Researcher: A helix-borne tryptophan, with other aromatic rings and a charged loop nearby, marks this site on a DUF4375 domain-containing protein from Bacillales.

The target sequence is: MSMVHLNRHVFNSLDEMSLGTTCFEPLIQAFKEVRMRGGDERTFYTGLSEGQQQLFIFRVYYDHVHHSPEELFWWSAYFLAQPLRWLALKSSFRVHGDDEAAGLLEEIESFLTASGYSQSLEIFDVSRSDMAENLELLNSFNDYYDRLQKHTEVIHQRLAQYIRSHPDEFVNLE

The starting design, a 65-residue minibinder, is: MTLEELIELMNDDDDSGLPKFVDLRRAARETGSPAAKEIARLYLEKLRREEFFSDEEIAELARFI

This is the structural model for those sequences.
């Protein structure tokens, strides 16, 4: 079972980012174990609770994109090339009650779509260096990144609020 | 990009992961040579061995090396 056992006092005392990380870490470790043994990652994912699925998709995206505007550009294009994955990412922010973050993703989607970025991994051809060669792309993603950074505390707060409202989807409290 | 430059990119320890693979694949496609395509395939195999990617991701990315 992918549920972590956690002392109730510890759970209640974790700060917002630490709570999200504590709930996420067992999931990413279990995924790595499934991958290492040649297991079925789709079965792994569908076996998670709804809250865990949302957390997993969010953190896999966020842990890359928060590093730089180039990472935000590249990983957003990469997720958009996987339409079901991009849709699930947007849904996770809405489920967490974070309409501002979902709205930012809608703006990024609109920009990338209008710019002709692929919605398929088969023909996916995006480089982080593309930003340096395209002023509009550079200016847009610097702006999106600044907005993401200014919103990052709210992102973790919304996730933590969701986890505390639905602890049975994430942890076995002792 | 020359074949020597592709080998240097593949072996650059300061850059790794999925974005680097896609850069190598782009360069292999632009160069069009079997050797350049083999470099991209070798790097993807390295990622499969050393990093945790889904089988679906790897299969999709490999289709048009």
């Amino acid at each position: 079972m992918s549920m972590v056992h956690l002392n109730r006092h510890v759970f209640n005392s974790l700060d917002e980012m630490s709570l999200g990380t504590t709930c996420f870490e067992p999931l990413i470790q279990a995924f790595k174990e499934v991958r290492m043994r040649g297991g079925d990652e789709r079965t792994f994912y569908t076996g998670l609770s709804e809250g865990q699925q949302q957390l997993f998709i969010f953190r896999v995206y966020y842990d890359h994109v928060h590093h730089s505007p180039e990472e935000l550009f590249w990983w957003s294009a990469y997720f958009l090339a996987q339409p079901l994955r991009w849709l699930a990412l947007k849904s996770s922010f809405r489920v967490h009650g974070d309409d501002e973050a979902a709205g930012l993703l809608e703006e990024i989607e609109s920009f990338l779509t209008a710019s002709g970025y692929s919605q398929s991994l088969e023909i996916f051809d995006v480089s982080r260096s593309d930003m340096a060669e395209n002023l509009e792309l550079l200016n847009s993603f610097n702006d999106y990144y600044d907005r993401l950074q200014k919103h990052t505390e709210v992102i973790h707060q919304r996730l933590a609020q969701y986890i505390r409202s639905h602890p049975d989807e994430f942890v076995n409290l002792e | 990009m020359t074949l020597e430059e592709l080998i240097e990119l593949m072996n650059d320890d300061d850059d790794s992961g999925l974005p680097k693979f896609v850069d190598l694949r782009r360069a292999a496609r632009e160069t069009g040579s079997p050797a350049a395509k083999e470099i991209a395939r070798l790097y993807l195999e390295k990622l499969r061995r050393e990093e945790f990617f889904s089988d679906e991701e790897i299969a999709e990315l490999a289709r048009f090396i």

How are its variants compared?

Modeller: Each round makes one substitution in the binder and compares the result with the running best. All structures and outcomes are computed rather than measured.

Researcher: Does V22F weaken or strengthen the binder's grip?

Modeller: It strengthens the predicted grip and is carried forward. In the binder's second helix, V22 rests against the target's W74, F124 and D125. F22 keeps W74 and F124, and its larger ring probably fills the space beside these aromatics better. The gain comes although binder F53 loses a backbone hydrogen bond to target R35, and binder E57 a salt bridge to target R85.

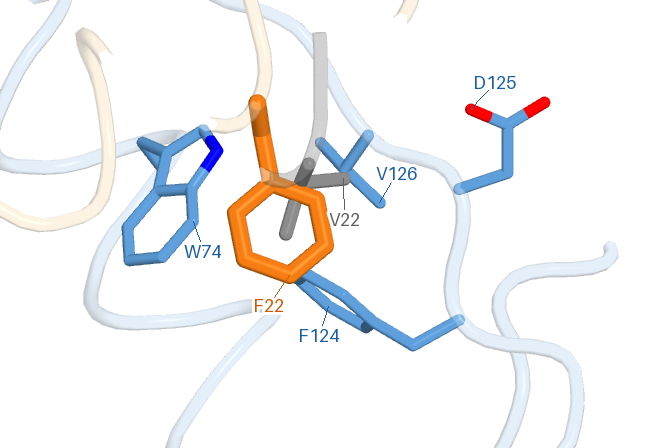
V22F beside target W74 and F124, with the old side chain gray, the new one orange and target residues blue. In every panel, a dashed line is a polar contact in that particular model; the text counts only contacts that most of the models share.

Researcher: Would P19E count as an affinity-maturing substitution?

Modeller: No, it sharply erodes predicted affinity. P19, in the second helix, nestles against target W74, W75 and R128, whereas the variant has no reliable placement. A charged glutamate is probably costly to bury against tryptophans that suit a compact, nonpolar ring.

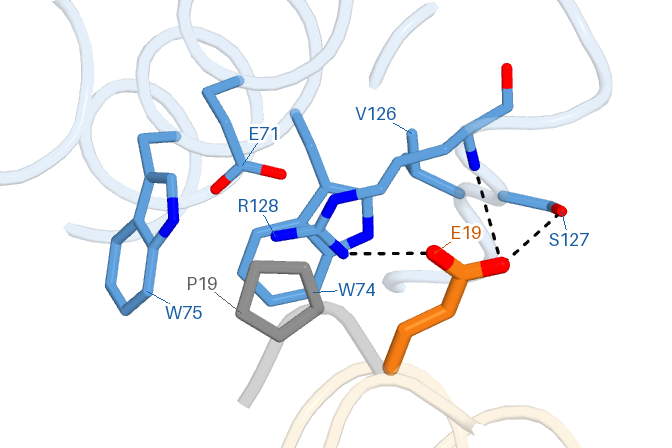
P19E near target W74, W75 and R128.

Researcher: Does R26N favour or disfavour binding?

Modeller: It disfavours predicted binding. From the second helix, R26 forms salt bridges with target D125 and D130, hydrogen-bonds to the D125 backbone and leans on S127. N26 only grazes target residues D125 to S127, apparently lacking the reach and charge this acidic patch needs. New contacts from binder S54, R63 and F64 do not compensate.

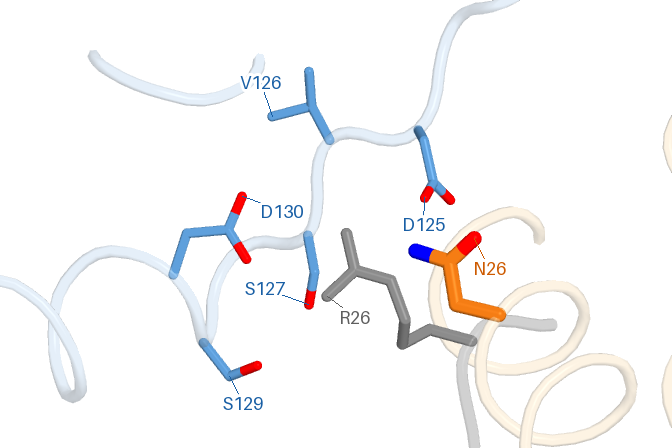
R26N near target D125, S127 and D130.

Researcher: What does L61F do to the grip?

Modeller: It strengthens the modelled grip and joins V22F in the running best. L61, in the fourth helix, has no lasting contact with the target, while F61 just brushes target Y78. The ring may extend the aromatic packing or steady the binder itself, but so light a touch hardly explains the gain.

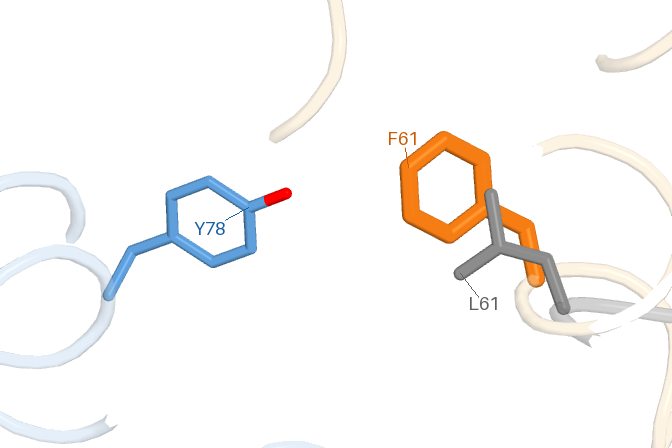
L61F beside target Y78.

Researcher: Does L18V mature affinity?

Modeller: No, computed affinity falls. Both side chains sit against target W74, W75 and Y78, but valine is shorter and less suited to a helix. It may disturb how the second helix sits, since binder D23 loses its packing and backbone hydrogen bond with target R128, and binder R26 comes off target S127.

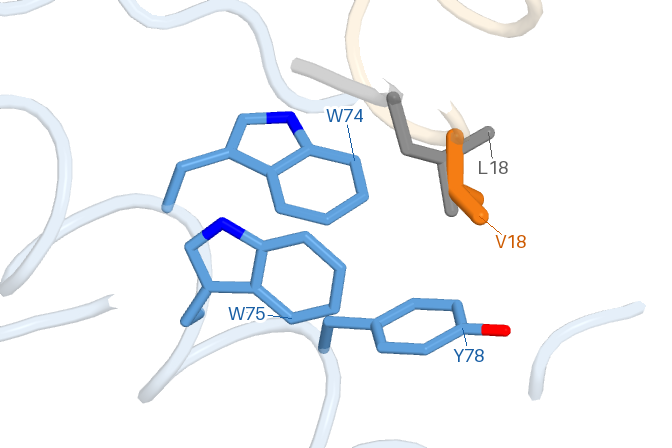
L18V beside target W74, W75 and Y78.

Researcher: Is binding favoured or disfavoured by F22R?

Modeller: Strongly disfavoured, in the prediction. F22 lies against target W74 and F124, and with arginine no convincing bound arrangement emerges. The likely trouble is a charge placed where a nonpolar surface is needed.

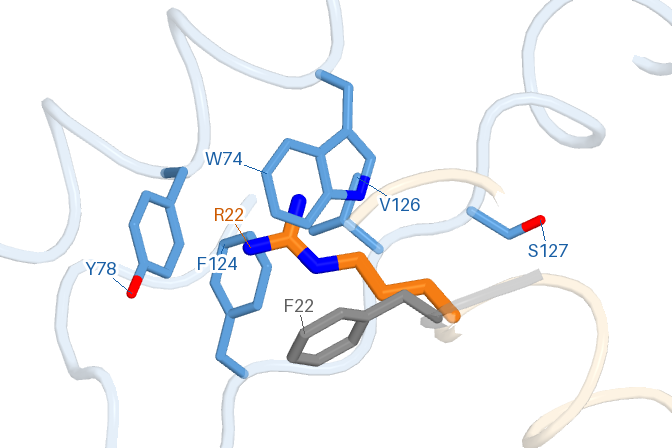
F22R, laid onto the earlier design's pose, near target W74 and F124.

Researcher: Does F53D loosen or tighten the hold on the target?

Modeller: It loosens the predicted hold. F53, in the loop before the fourth helix, lies against target R35, while D53 only skims target K32. The binder shifts: its F52 trades packing on K32 for a backbone hydrogen bond, and its E57 backbone bonds to R35. These polar links apparently cannot replace the ring packing.

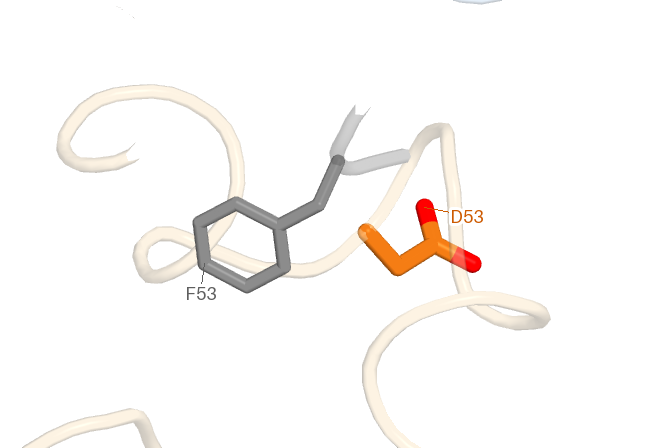
F53D, with the old binder laid onto the new pose.

Researcher: Would R29K be considered affinity-maturing?

Modeller: No, predicted affinity stays about flat, so R29 remains. Either residue reaches from the second helix to form a salt bridge with target D125, as their shared positive charge allows.

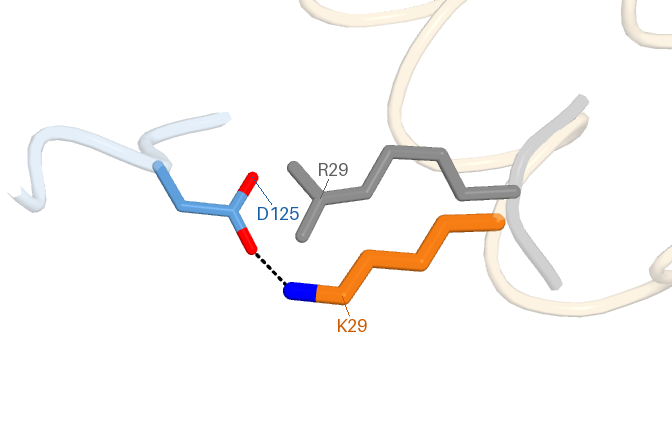
R29K beside target D125.

Researcher: Does L18M favour or disfavour binding?

Modeller: It is predicted to do neither, and L18 stays. Methionine covers the same target rings, W74, W75 and Y78. Set beside the valine result, this suggests that the position needs a nonpolar side chain with enough reach and a good fit to the helix.

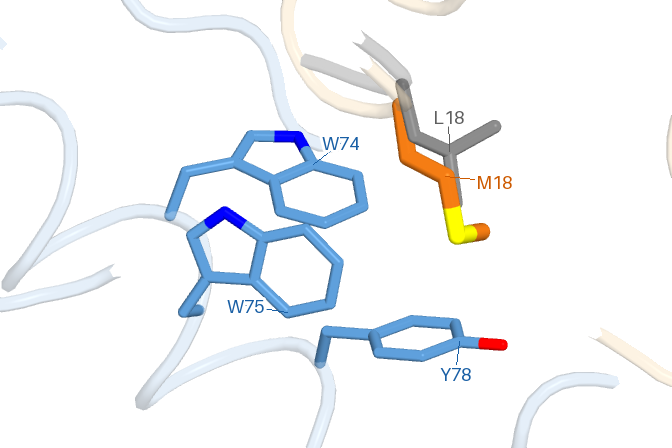
L18M beside target W74, W75 and Y78.

Researcher: Is the grip weaker or stronger with K20Q?

Modeller: Far weaker, as modelled. Both residues, in the second helix, only graze target R128. Yet the binder shifts, and its D23 loses its salt bridge, packing and backbone hydrogen bond with R128. Lysine may help hold D23 in place from a helical turn away, though its own target contact does not explain the loss.

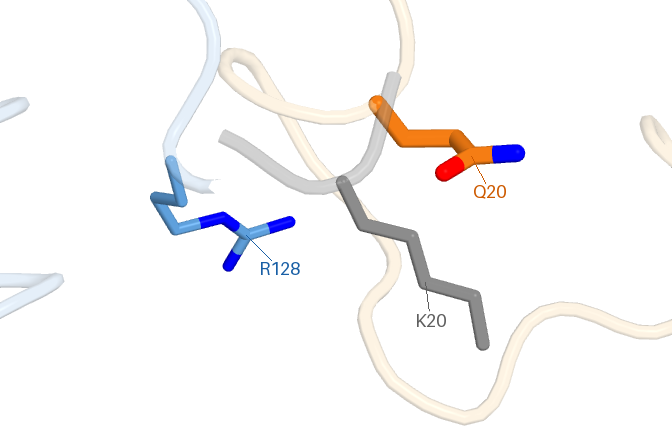
K20Q beside target R128.

Researcher: Would reversing the first substitution, with F22V, mature affinity?

Modeller: No, it greatly erodes expected affinity. F22 meets both W74 and F124 on the target, whereas valine now reaches only W74, and binder D23 stops packing against target R128. Being nonpolar seems insufficient here without the bulk to span both rings.

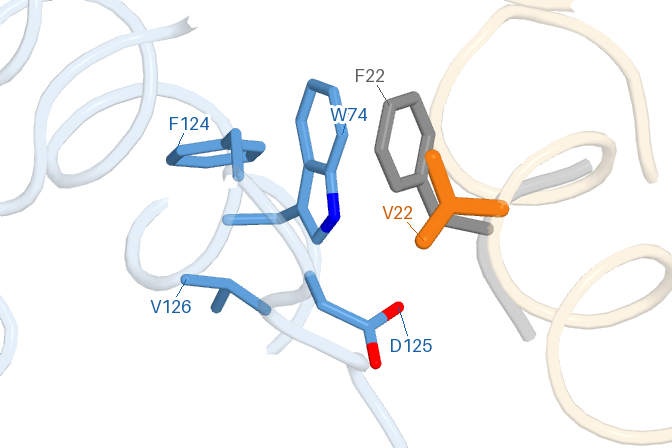
F22V beside target W74 and F124.

Researcher: How does F64E bear on binding?

Modeller: It leaves predicted binding about the same and is not kept. F64, in the binder's tail, lightly touches target E122, and E64 makes no stable contact. There is apparently little to lose there.

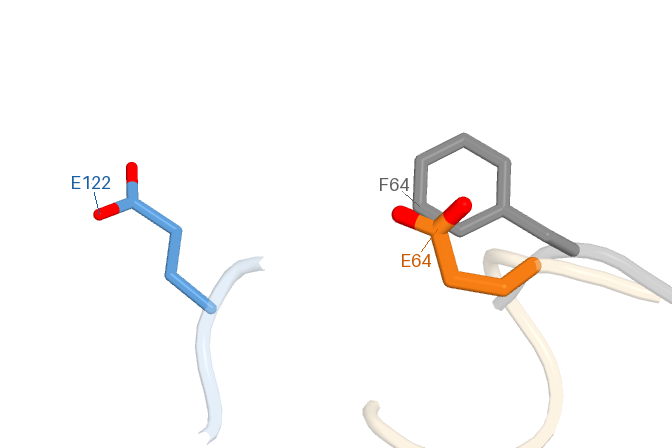
F64E near target E122.

Researcher: Does D23K weaken or strengthen the grip?

Modeller: It severely weakens the predicted grip. D23, in the second helix, hydrogen-bonds to target S127 and the backbone of R128, while also packing and forming a salt bridge with that arginine. The lysine variant cannot be placed with confidence. Lysine cannot accept hydrogen bonds, and its charge probably repels R128.

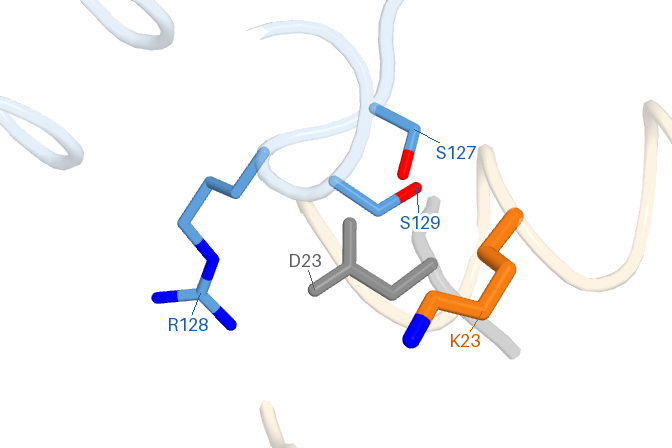
D23K beside target S127, R128 and S129.

Researcher: Is R29G an affinity-maturing substitution?

Modeller: No, computed affinity is essentially level, and R29 is retained. Glycine gives up the salt bridge to target D125, while binder R63 gains a hydrogen bond to the backbone of target E122. Either the bridge contributes little or the new bond offsets its loss.

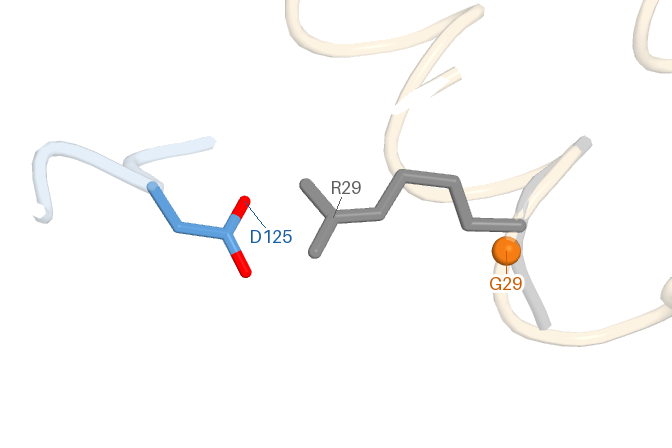
R29G near target D125.

Researcher: Does R25K help or hinder binding?

Modeller: It helps predicted binding and enters the running best. R25, in the second helix, hydrogen-bonds to the backbone of target F124, while K25 has no persistent target contact. Elsewhere, binder E60 settles against target L121, and binder R63 bonds to the target's E122 backbone. Against that, binder F52 leaves target K32, and binder E30 nears the like-charged target E133. The benefit may come from better seating overall, but the contacts leave the cause unclear.

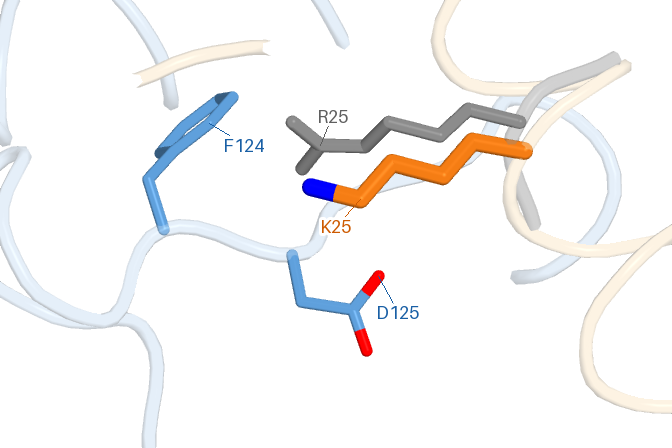
R25K near target F124 and D125.

Researcher: What happens to the grip with F53Q?

Modeller: The modelled grip is much weaker. F53 rests on target R35, which glutamine scarcely touches, and the contacts of binder E60 and R63 with target L121 and E122 disappear. As with aspartate, a polar side chain seems a poor replacement for a broad ring against the arginine.

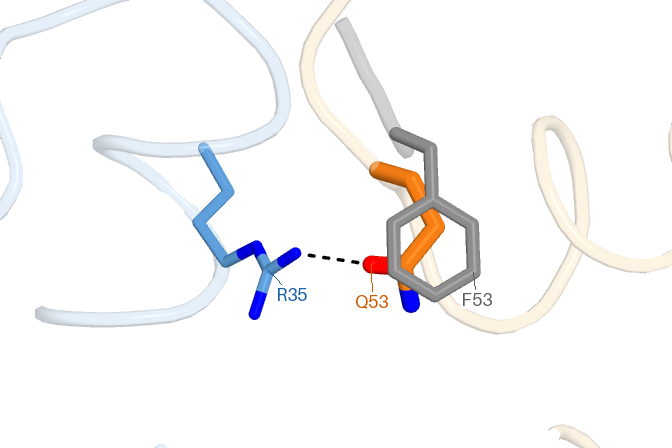
F53Q beside target R35.

Researcher: With K25 now in place, would F22V mature affinity?

Modeller: No, predicted affinity again drops steeply. F22 fits against target W74 and F124, and this time the valine variant has no dependable bound position. The need for the large ring appears to persist alongside K25.

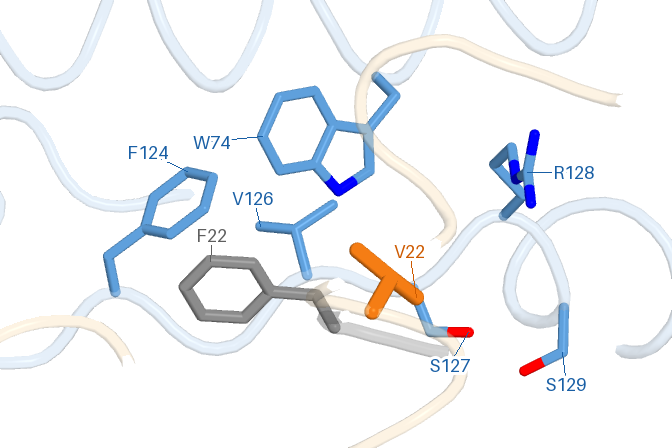
F22V, laid onto the earlier design's pose, near target W74 and F124.

Researcher: Which design ranks best overall?

Modeller: The one carrying V22F, R25K and L61F. It is predicted to bind far better than the start, and its interface is modelled with confidence.

Its sequence is: MTLEELIELMNDDDDSGLPKFFDLKRAARETGSPAAKEIARLYLEKLRREEFFSDEEIAEFARFI

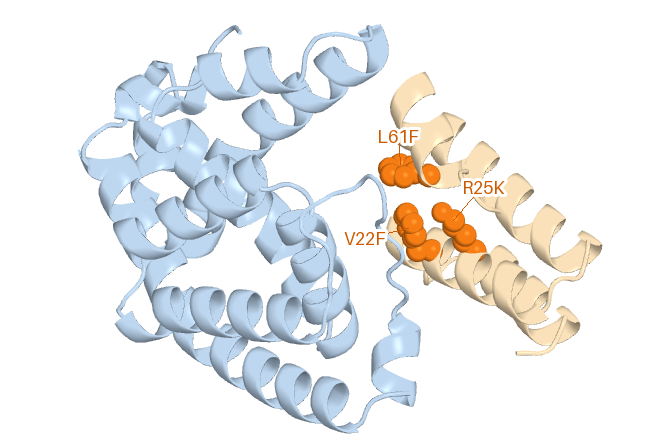
The whole final complex, with the target pale blue, the binder pale orange and side chains that differ from the start as orange spheres.

Researcher: What does this target want from a binder?

Modeller: The predictions favour a second helix that matches both the aromatic patch and the charged stretch beside it. Against target W74, W75, Y78 and F124, they prefer leucine or methionine at binder position 18, compact proline at 19 and a large aromatic ring at 22. For the charged stretch, they favour acidic D23 facing target S127 and R128, and long, basic R26 facing target D125 and D130. Farther along the binder, F53 supplies a ring for target R35.

They also favour binder K20, K25 and F61 despite little or no direct contact, so a sparse contact does not mean that a position is free to change. Binder positions 29 and 64 tolerate the substitutions tried. The things to avoid, on these predictions, are charge at 19 or 22, valine at 18 or 22, charge reversal at 23, neutral amides at 20 or 26, and polar replacements for the ring at 53.